User: How does this starting nanobody sit on its target, a STAS domain protein from Leptospira?

Target: MEYIRKYSYFEIRKKTKAVEIEPLVAEVNDQVLNELNSVLAMAFYETNRHVKLEISKFDTLPFTVIEKLIKYALDLREKNRVLILSKPKPPIRKYIKTFSLEELILIL

Starting binder: QLQLVESGGGLVQAGGSMRLSCAASRNSDISSWGWHRQAPGKQRELVAKILFDIEVYADSVKGRFTISRDNTKNTVYLQMNSLKVEDTAVYYCAASGKKFYPSYWGQGTQVTVSS

Predicted structure:
């Protein structure tokens, strides 16, 4: 039985405590966003793990993406799960700090 | 109103060990505990954080410090081993619930590592 799921814009790694999502692109267009929604849904419904999104490639994130990530983080918290954003570039890190999101979203 | 009380600080020789405790004043649904420290003339920095089953450590303390919690006592601990003079600081406990705020802070406990 094949267990591998393929995505065009993301690489997915299932670790012991977290599903790790690595974007393969540096910008979020509509196609990337649609696939991100699918990846986040898979991580939420098909696992009981925390969700780690590596964001080192992004200079910025569109507000619509940030809004989705906030809602997603809240949904995870209801199930004692955490959204982790790893390796944010300084502009994104500063944005998260400015809006006091560090307690909702774990930054690594 | 939630209050956090740190205990366990004091004087210790380099290479020694010390365990800090921080208790919440009432039963609360605390999902996140943190230990921060502030050395003289420096900014407060995160030392360790526990959020559900995730533990996070500053690079300077990895392998030497361990954060743990006892939910039945609403208490978090920081086990500090192989202490260095550079670990000298006031250590602050912080806590928050599932909804990320408000955050609560203790008043701090002094840890002094002598050579």
């Amino acid at each position: 039985m094949e267990y591998i799921r393929k995505y065009s814009y993301f690489e997915i790694r299932k670790k012991t405590k977290a599903v790790e999502i690595e974007p393969l692109v540096a910008e979020v267009n509509d196609q990337v966003l649609n696939e991100l929604n699918s990846v986040l849904a898979m991580a939420f419904y098909e696992t009981n793990r925390h969700v780690k999104l590596e964001i080192s490639k992004f200079d910025t994130l569109p507000f619509t993406v940030i809004e989705k990530l906030i809602k997603y983080a809240l949904d995870l918290r209801e199930k004692n799960r955490v959204l982790i954003l790893s390796k944010p570039k300084p502009p994104i890190r500063k944005y998260i700090k400015t809006f006091s999101l560090e307690e909702l979203i774990l930054i690594l | 109103q939630l209050q956090l009380v740190e205990s366990g600080g004091g004087l210790v020789q380099a290479g020694g060990s010390m365990r800090l405790s921080c208790a919440a004043s009432r039963n609360s649904d605390i999902s996140s505990w943190g230990w921060h420290r502030q050395a003289p003339g420096k900014q407060r920095e995160l030392v360790a954080k526990i959020l559900f089953d995730i533990e996070v450590y500053a690079d300077s303390v990895k392998g030497r410090f361990t954060i743990s919690r006892d939910n039945t006592k609403n208490t978090v601990y920081l086990q500090m081993n192989s202490l260095k003079v550079e670990d000298t600081a006031v250590y602050y406990c912080a806590a928050s619930g599932k909804k990320f705020y408000p955050s609560y802070w203790g008043q701090g406990t002094q840890v002094t590592v002598s050579s």

Advisor: With each chain numbered sequentially, the binder's CDR2 loop covers a nonpolar patch around target Val82, Leu106 and Leu108, while CDR3 meets target Arg77, Glu78 and Glu103. All structures and binding outcomes here are computed rather than measured, and may be mistaken.

User: Binder Phe52 rests against target Arg77, Asn80 and Val82. With F52H, is the binder predicted to become less sticky?

Advisor: Yes, far less sticky in the prediction, so the start remains the reference, our best design so far. No reliable pose emerges, but histidine may be too polar for this spot.

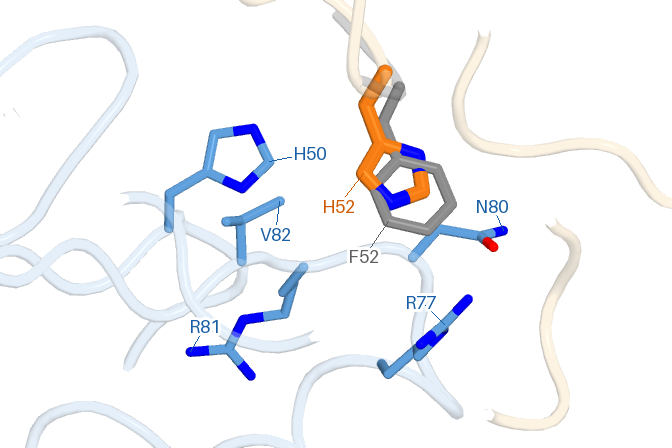
F52H near target Arg77, Asn80 and Val82, with the old side chain gray, the new one orange and target residues blue. Throughout, dashed lines are the polar contacts of just the one model drawn; the text follows the consensus of the predictions, so the two can differ.

User: Binder Leu51 touches target Arg77 and Val82. Does L51F leave the target bound more firmly in the model?

Advisor: No, the modelled hold is less firm. The ring meets target Glu103 and Leu106 instead, and binder Lys99 loses its salt bridge to target Glu78. Phenylalanine is probably too bulky for leucine's place.

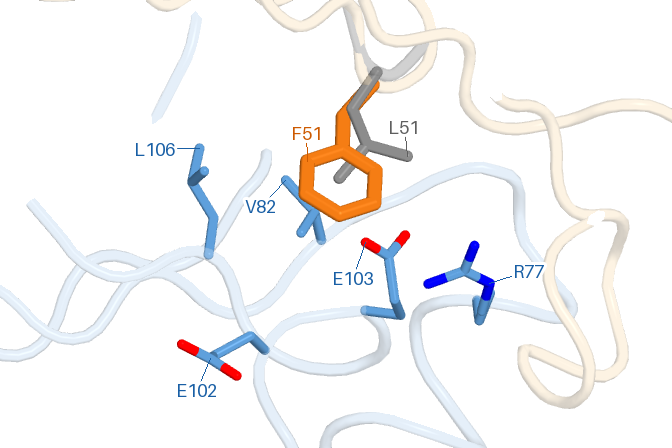
L51F with target Arg77, Val82, Glu103 and Leu106.

User: Binder Lys98 contacts target Arg77, Glu78 and Asn80. Is K98N likely to make the binder stickier?

Advisor: No, predicted binding is about unchanged, and the reference stays. Asparagine hydrogen-bonds to target Asn80 and the Arg77 backbone, which may be enough without the Glu78 contact.

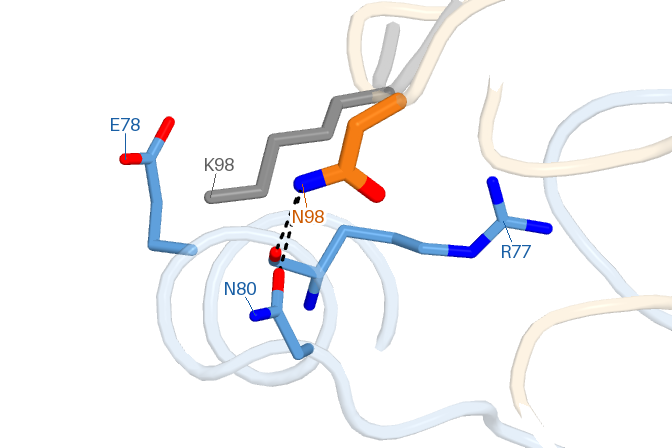
K98N beside target Arg77, Glu78 and Asn80.

User: Binder Ser31 has no steady contact, and Leu51 touches target Arg77 and Val82. With S31F and L51V, does predicted stickiness fall?

Advisor: No, it is predicted to rise, and both substitutions enter the reference. Phe31 covers target Arg77, Asn80 and Val82, largely taking over from binder Phe52, while Val51 keeps target Val82. Binder Ser96 and Gly97 gain hydrogen bonds to target Arg77. The smaller valine may make room for the ring, though neither substitution is tested alone.

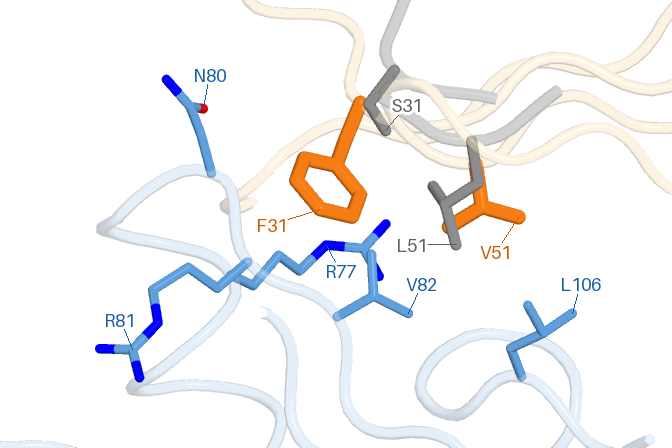
S31F and L51V with target Arg77, Asn80 and Val82.

User: Binder Ser28 has no steady partner, while Lys98 engages target Arg77, Glu78 and Asn80. Should I expect a firmer hold from S28L with K98G?

Advisor: No, expect a far weaker one. Leu28 finds no lasting contact, Gly98 only grazes the target, and the pose shifts, breaking the bond from binder Ser96 to target Arg77. The lysine side chain may have steadied CDR3.

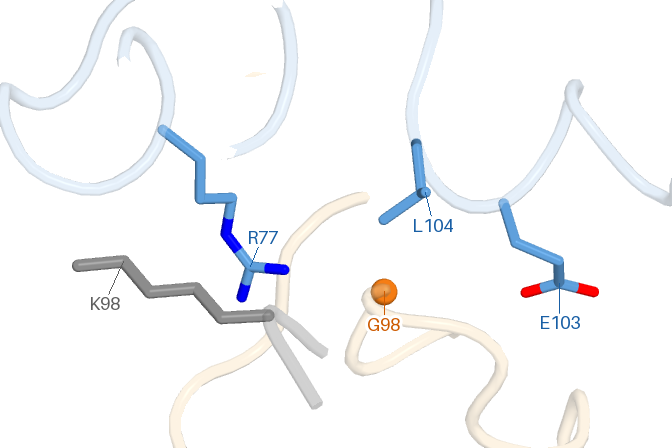
K98G near target Arg77, Glu103 and Leu104, with the old binder laid onto the new pose.

User: Binder Ser103 hydrogen-bonds to target Glu103. Is S103P, paired with K98G, likely to improve predicted binding?

Advisor: No, it is predicted to weaken. Pro103 touches target Glu103 without those hydrogen bonds, and the pose shifts again. Both shifted designs carry Gly98, which suggests, without proving, that glycine loosens the loop.

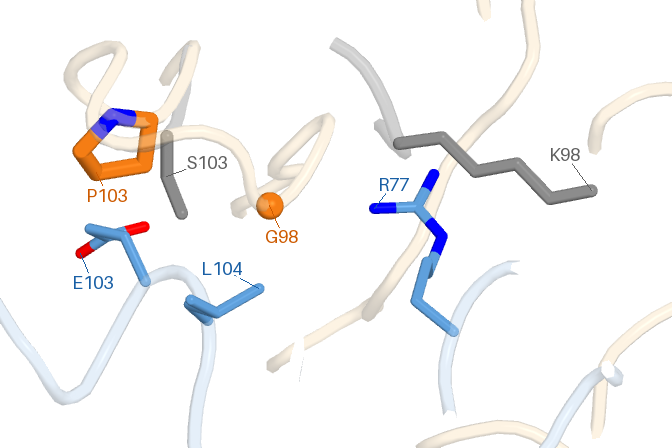
K98G and S103P near target Arg77, Glu103 and Leu104, with the old binder laid onto the new pose.

User: The backbone of binder Gly97 hydrogen-bonds to target Arg77. Does G97L make the modelled binder less sticky?

Advisor: No, it is modelled as stickier and becomes the reference. Leu97 keeps that bond, and the backbone of binder Asp53 gains one to target Lys17. Leucine adds no contact of its own, so it may help by restricting the loop's flexibility.

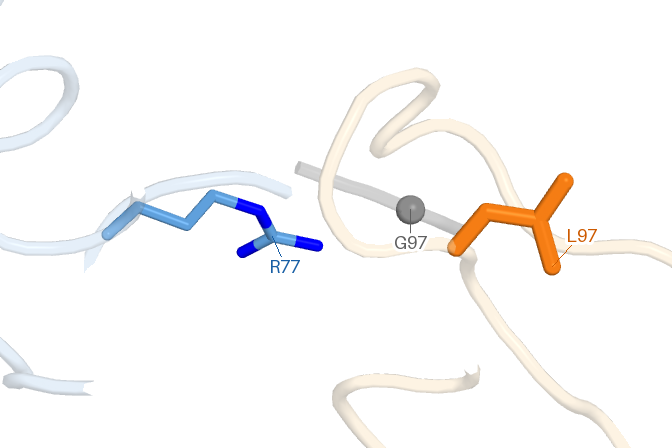
G97L beside target Arg77.

User: Binder Phe52 now touches only target Asn80, and binder Lys99 skims target Glu78. Do F52V and K99R give a firmer predicted hold?

Advisor: Yes, the predicted hold is firmer, and both join the reference. Val52 nestles against target His50, Asn80 and Val82, while Arg99 forms a salt bridge with target Glu78. Closer fit, charge pairing or both could be responsible.

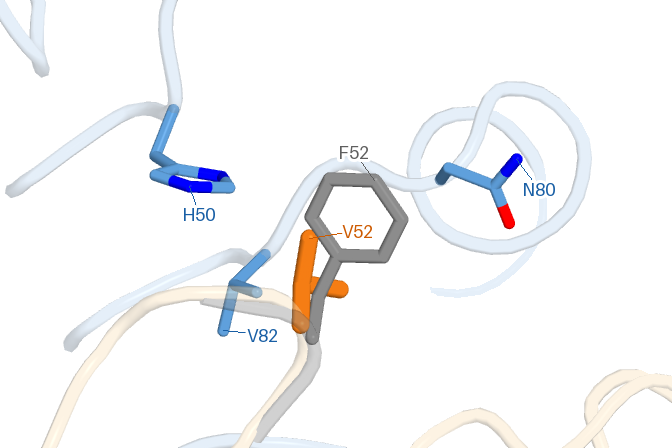
F52V with target His50, Asn80 and Val82.

User: Binder Val51 touches target Val82, and binder Tyr101 lies against target Leu74 and Arg77. Are V51A and Y101W expected to add stickiness?

Advisor: No, expect about the same, so neither is kept. Ala51 still reaches target Val82, while Trp101 moves to target Ser100, Glu103 and Leu104, perhaps trading one patch for a comparable one.

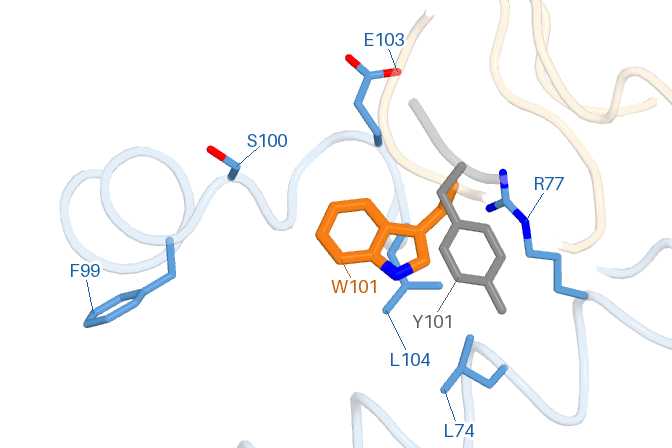
Y101W among target Leu74, Arg77, Ser100, Glu103 and Leu104.

User: Binder Lys98 holds target Arg77 and Glu78, and binder Ser103 now just brushes target Glu103. With K98N and S103Y, does computed binding weaken?

Advisor: Yes, it is computed to weaken. Tyr103 leans on target Glu103, but Asn98 keeps only a backbone bond to target Arg77. K98N was neutral earlier, so the cost may come from tyrosine or from asparagine's changed surroundings.

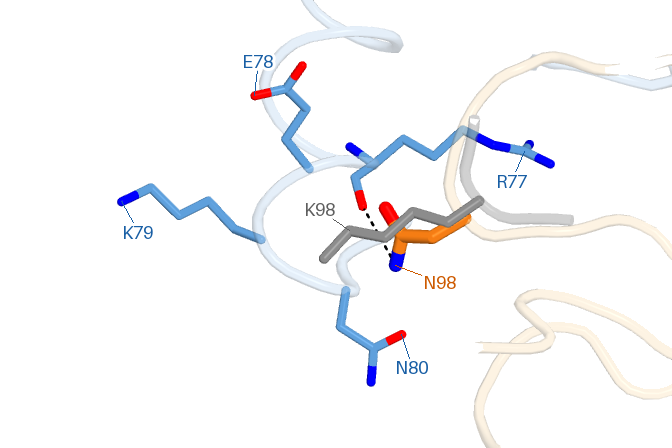
K98N near target Arg77, Glu78 and Asn80.

User: Binder Phe31 covers target Arg77, Asn80 and Val82, and Lys98 holds target Arg77 and Glu78. Do F31Y and K98R tighten the modelled grip?

Advisor: No, it is modelled as about equally firm, and the reference stands. Arg98 reproduces lysine's contacts. Tyr31 gives up target Val82 but hydrogen-bonds to the target's Arg81 backbone, apparently an even exchange.

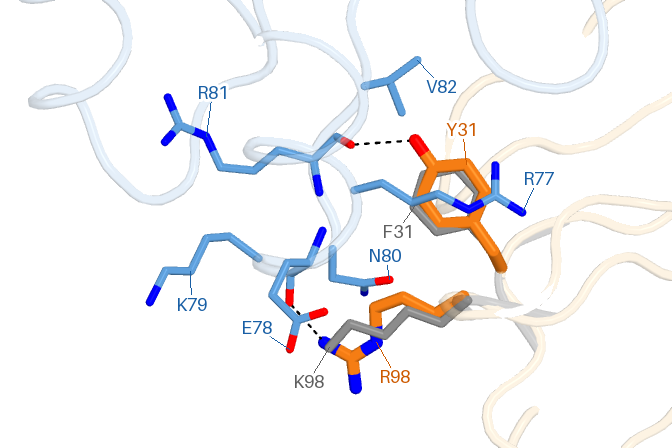
F31Y and K98R with target Arg77, Glu78, Arg81 and Val82.

User: Binder Val56 sits on target Leu106 and Leu108, while Ser103 brushes target Glu103. Are V56L and S103K expected to be stickier?

Advisor: No, the prediction is less sticky. Leu56 keeps both leucines and Lys103 forms a salt bridge with target Glu103, but binder Ser96 loses its bond to target Arg77. That loss may outweigh the new charge pair.

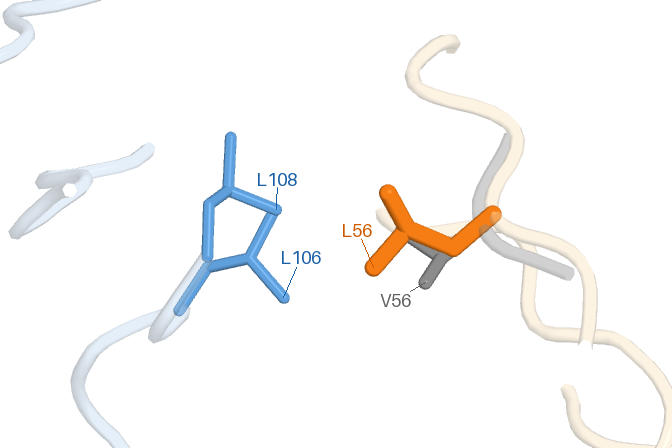
V56L against target Leu106 and Leu108.

User: Binder Val51 and Val56 cover target Val82, Leu106 and Leu108 between them. With V51W and V56Y, does predicted stickiness drop?

Advisor: Yes, the predicted drop is large. Trp51 meets target Leu106 instead of Val82, Tyr56 has no stable partner, and binder Val52 also leaves target Val82. The rings are probably too large for this patch.

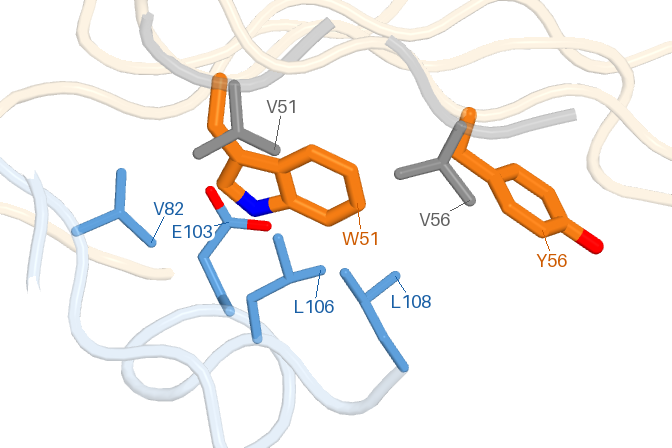
V51W and V56Y with target Val82, Leu106 and Leu108.

User: Binder Val52 touches target His50, Asn80 and Val82, and binder Ile54 touches target His50, Val82, Ile84 and Leu106. Do V52S and I54M hold more firmly in the model?

Advisor: No, the modelled hold is far less firm. Ser52 has only a hydrogen bond to the target's Asn80 backbone, and Met54 misses target Leu106. Lost nonpolar packing is the likely cost.

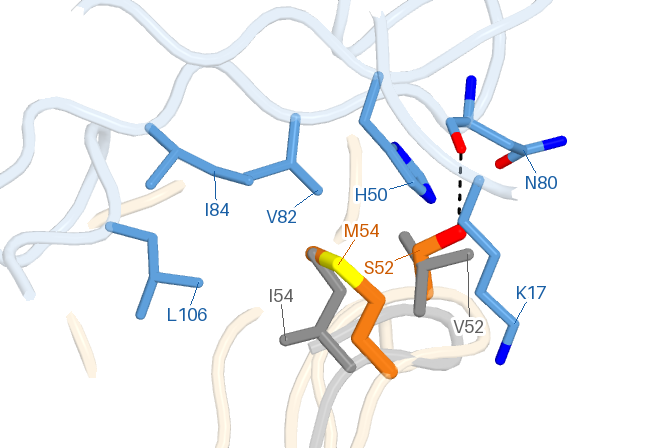
V52S and I54M with target His50, Asn80, Val82 and Leu106.

User: Binder Asp29 grazes target Asn80, and binder Asp53 hydrogen-bonds to target His50. Are D29S and D53K likely to raise predicted stickiness?

Advisor: No, they are predicted to lower it. Neither new residue makes a steady contact. Losing the bond to target His50 probably matters, and target Lys17 may repel the new lysine.

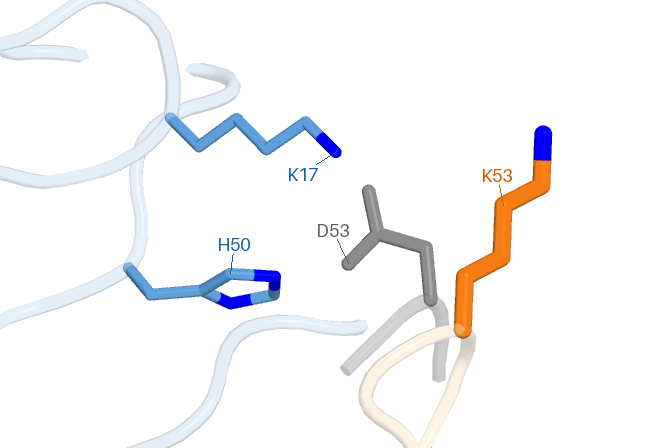
D53K near target Lys17 and His50.

User: D53G replaces that same partner of target His50, and K98R changes the lysine on target Arg77 and Glu78. Is the pair computed to be less sticky?

Advisor: Yes, far less sticky as computed. Arg98 adds a salt bridge to target Glu78, but Gly53 loses target His50, and binder Val52 and Ile54 slip off target Val82. Since K98R was tolerated in an earlier round, glycine unsettling CDR2 is the likelier cause.

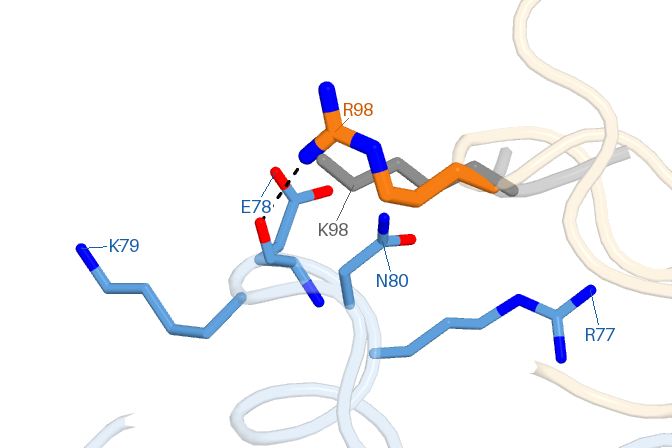
K98R with target Arg77, Glu78 and Asn80.

User: Binder Asp53 and Ile54 both meet target His50, with Ile54 also on the nonpolar patch. Do D53G and I54F give a firmer predicted hold?

Advisor: No, a far weaker one is predicted. Phe54 keeps isoleucine's partners and adds target Lys17, but the hydrogen bond to target His50 goes, and binder Phe31 and Val52 lose target Val82. A looser backbone, a crowding ring or both may be at work.

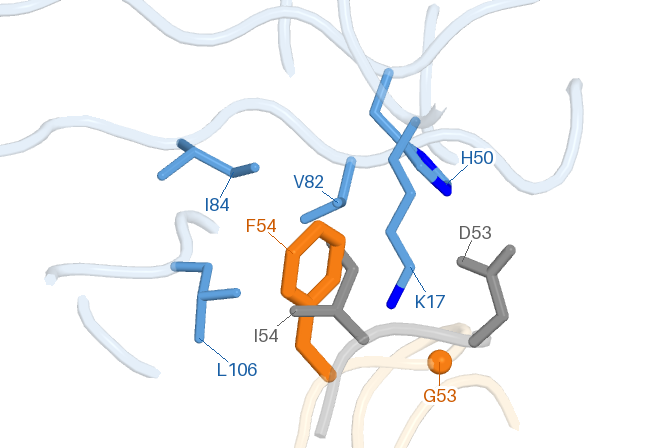
D53G and I54F with target Lys17, His50, Val82 and Ile84.

User: Binder Phe31 and Val51 share target Val82. Are F31Y and V51Q expected to make the binder stickier?

Advisor: No, expect it to be less sticky. Tyr31 again trades target Val82 for the Arg81 backbone, while Gln51 still touches that valine. F31Y was tolerated alongside K98R, so a polar amide on a nonpolar surface is the likelier problem.

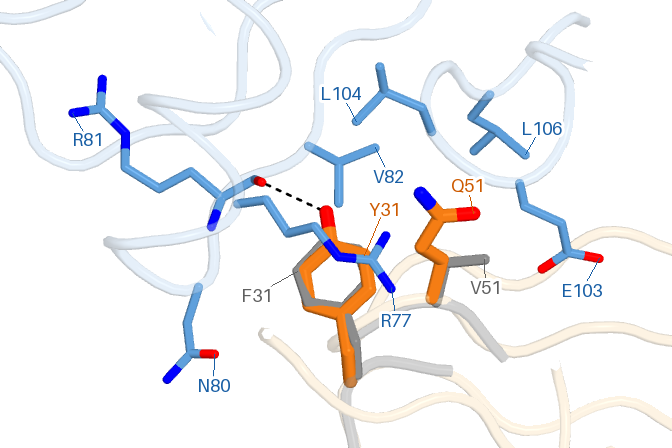
F31Y and V51Q with target Arg77, Asn80, Arg81 and Val82.

User: Which design comes out best overall?

Advisor: The reference carrying S31F, L51V, F52V, G97L and K99R. It is predicted to bind far better than the start, with a confidently modelled interface.

Final binder: QLQLVESGGGLVQAGGSMRLSCAASRNSDIFSWGWHRQAPGKQRELVAKIVVDIEVYADSVKGRFTISRDNTKNTVYLQMNSLKVEDTAVYYCAASLKRFYPSYWGQGTQVTVSS

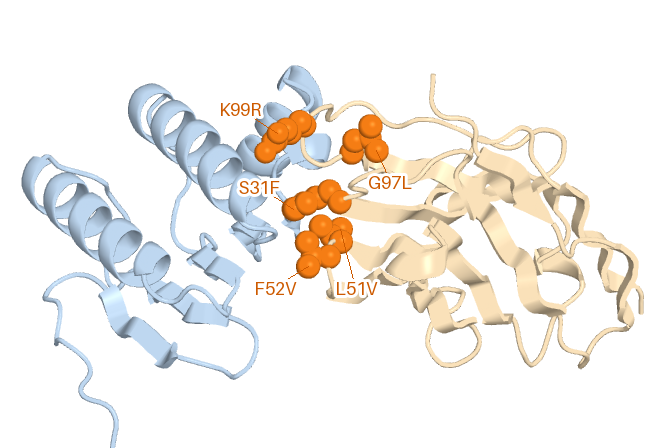
The final complex, with the target pale blue, the binder pale orange and side chains that differ from the start as orange spheres.

User: What does this target want from a binder?

Advisor: The predictions favor a close nonpolar fit around target Val82. On the binder, that means an aromatic ring at 31, small nonpolar side chains at 51 and 52, Ile54 reaching target Ile84 and Leu106, and Val56 over target Leu106 and Leu108.

They also favor polar anchors beside that patch: binder Asp53 on target His50, binder Ser96 and the Leu97 backbone on target Arg77, and binder Arg99 on target Glu78. Lysine or arginine suits binder position 98, and tyrosine or tryptophan suits 101.

They disfavor large rings at binder positions 51 and 56, polar residues at 51 and 52, and glycine at 53 or 98, and no design replacing binder Ser103 improves. Most of these lessons come from paired substitutions, so the overall pattern is more certain than any single residue's share.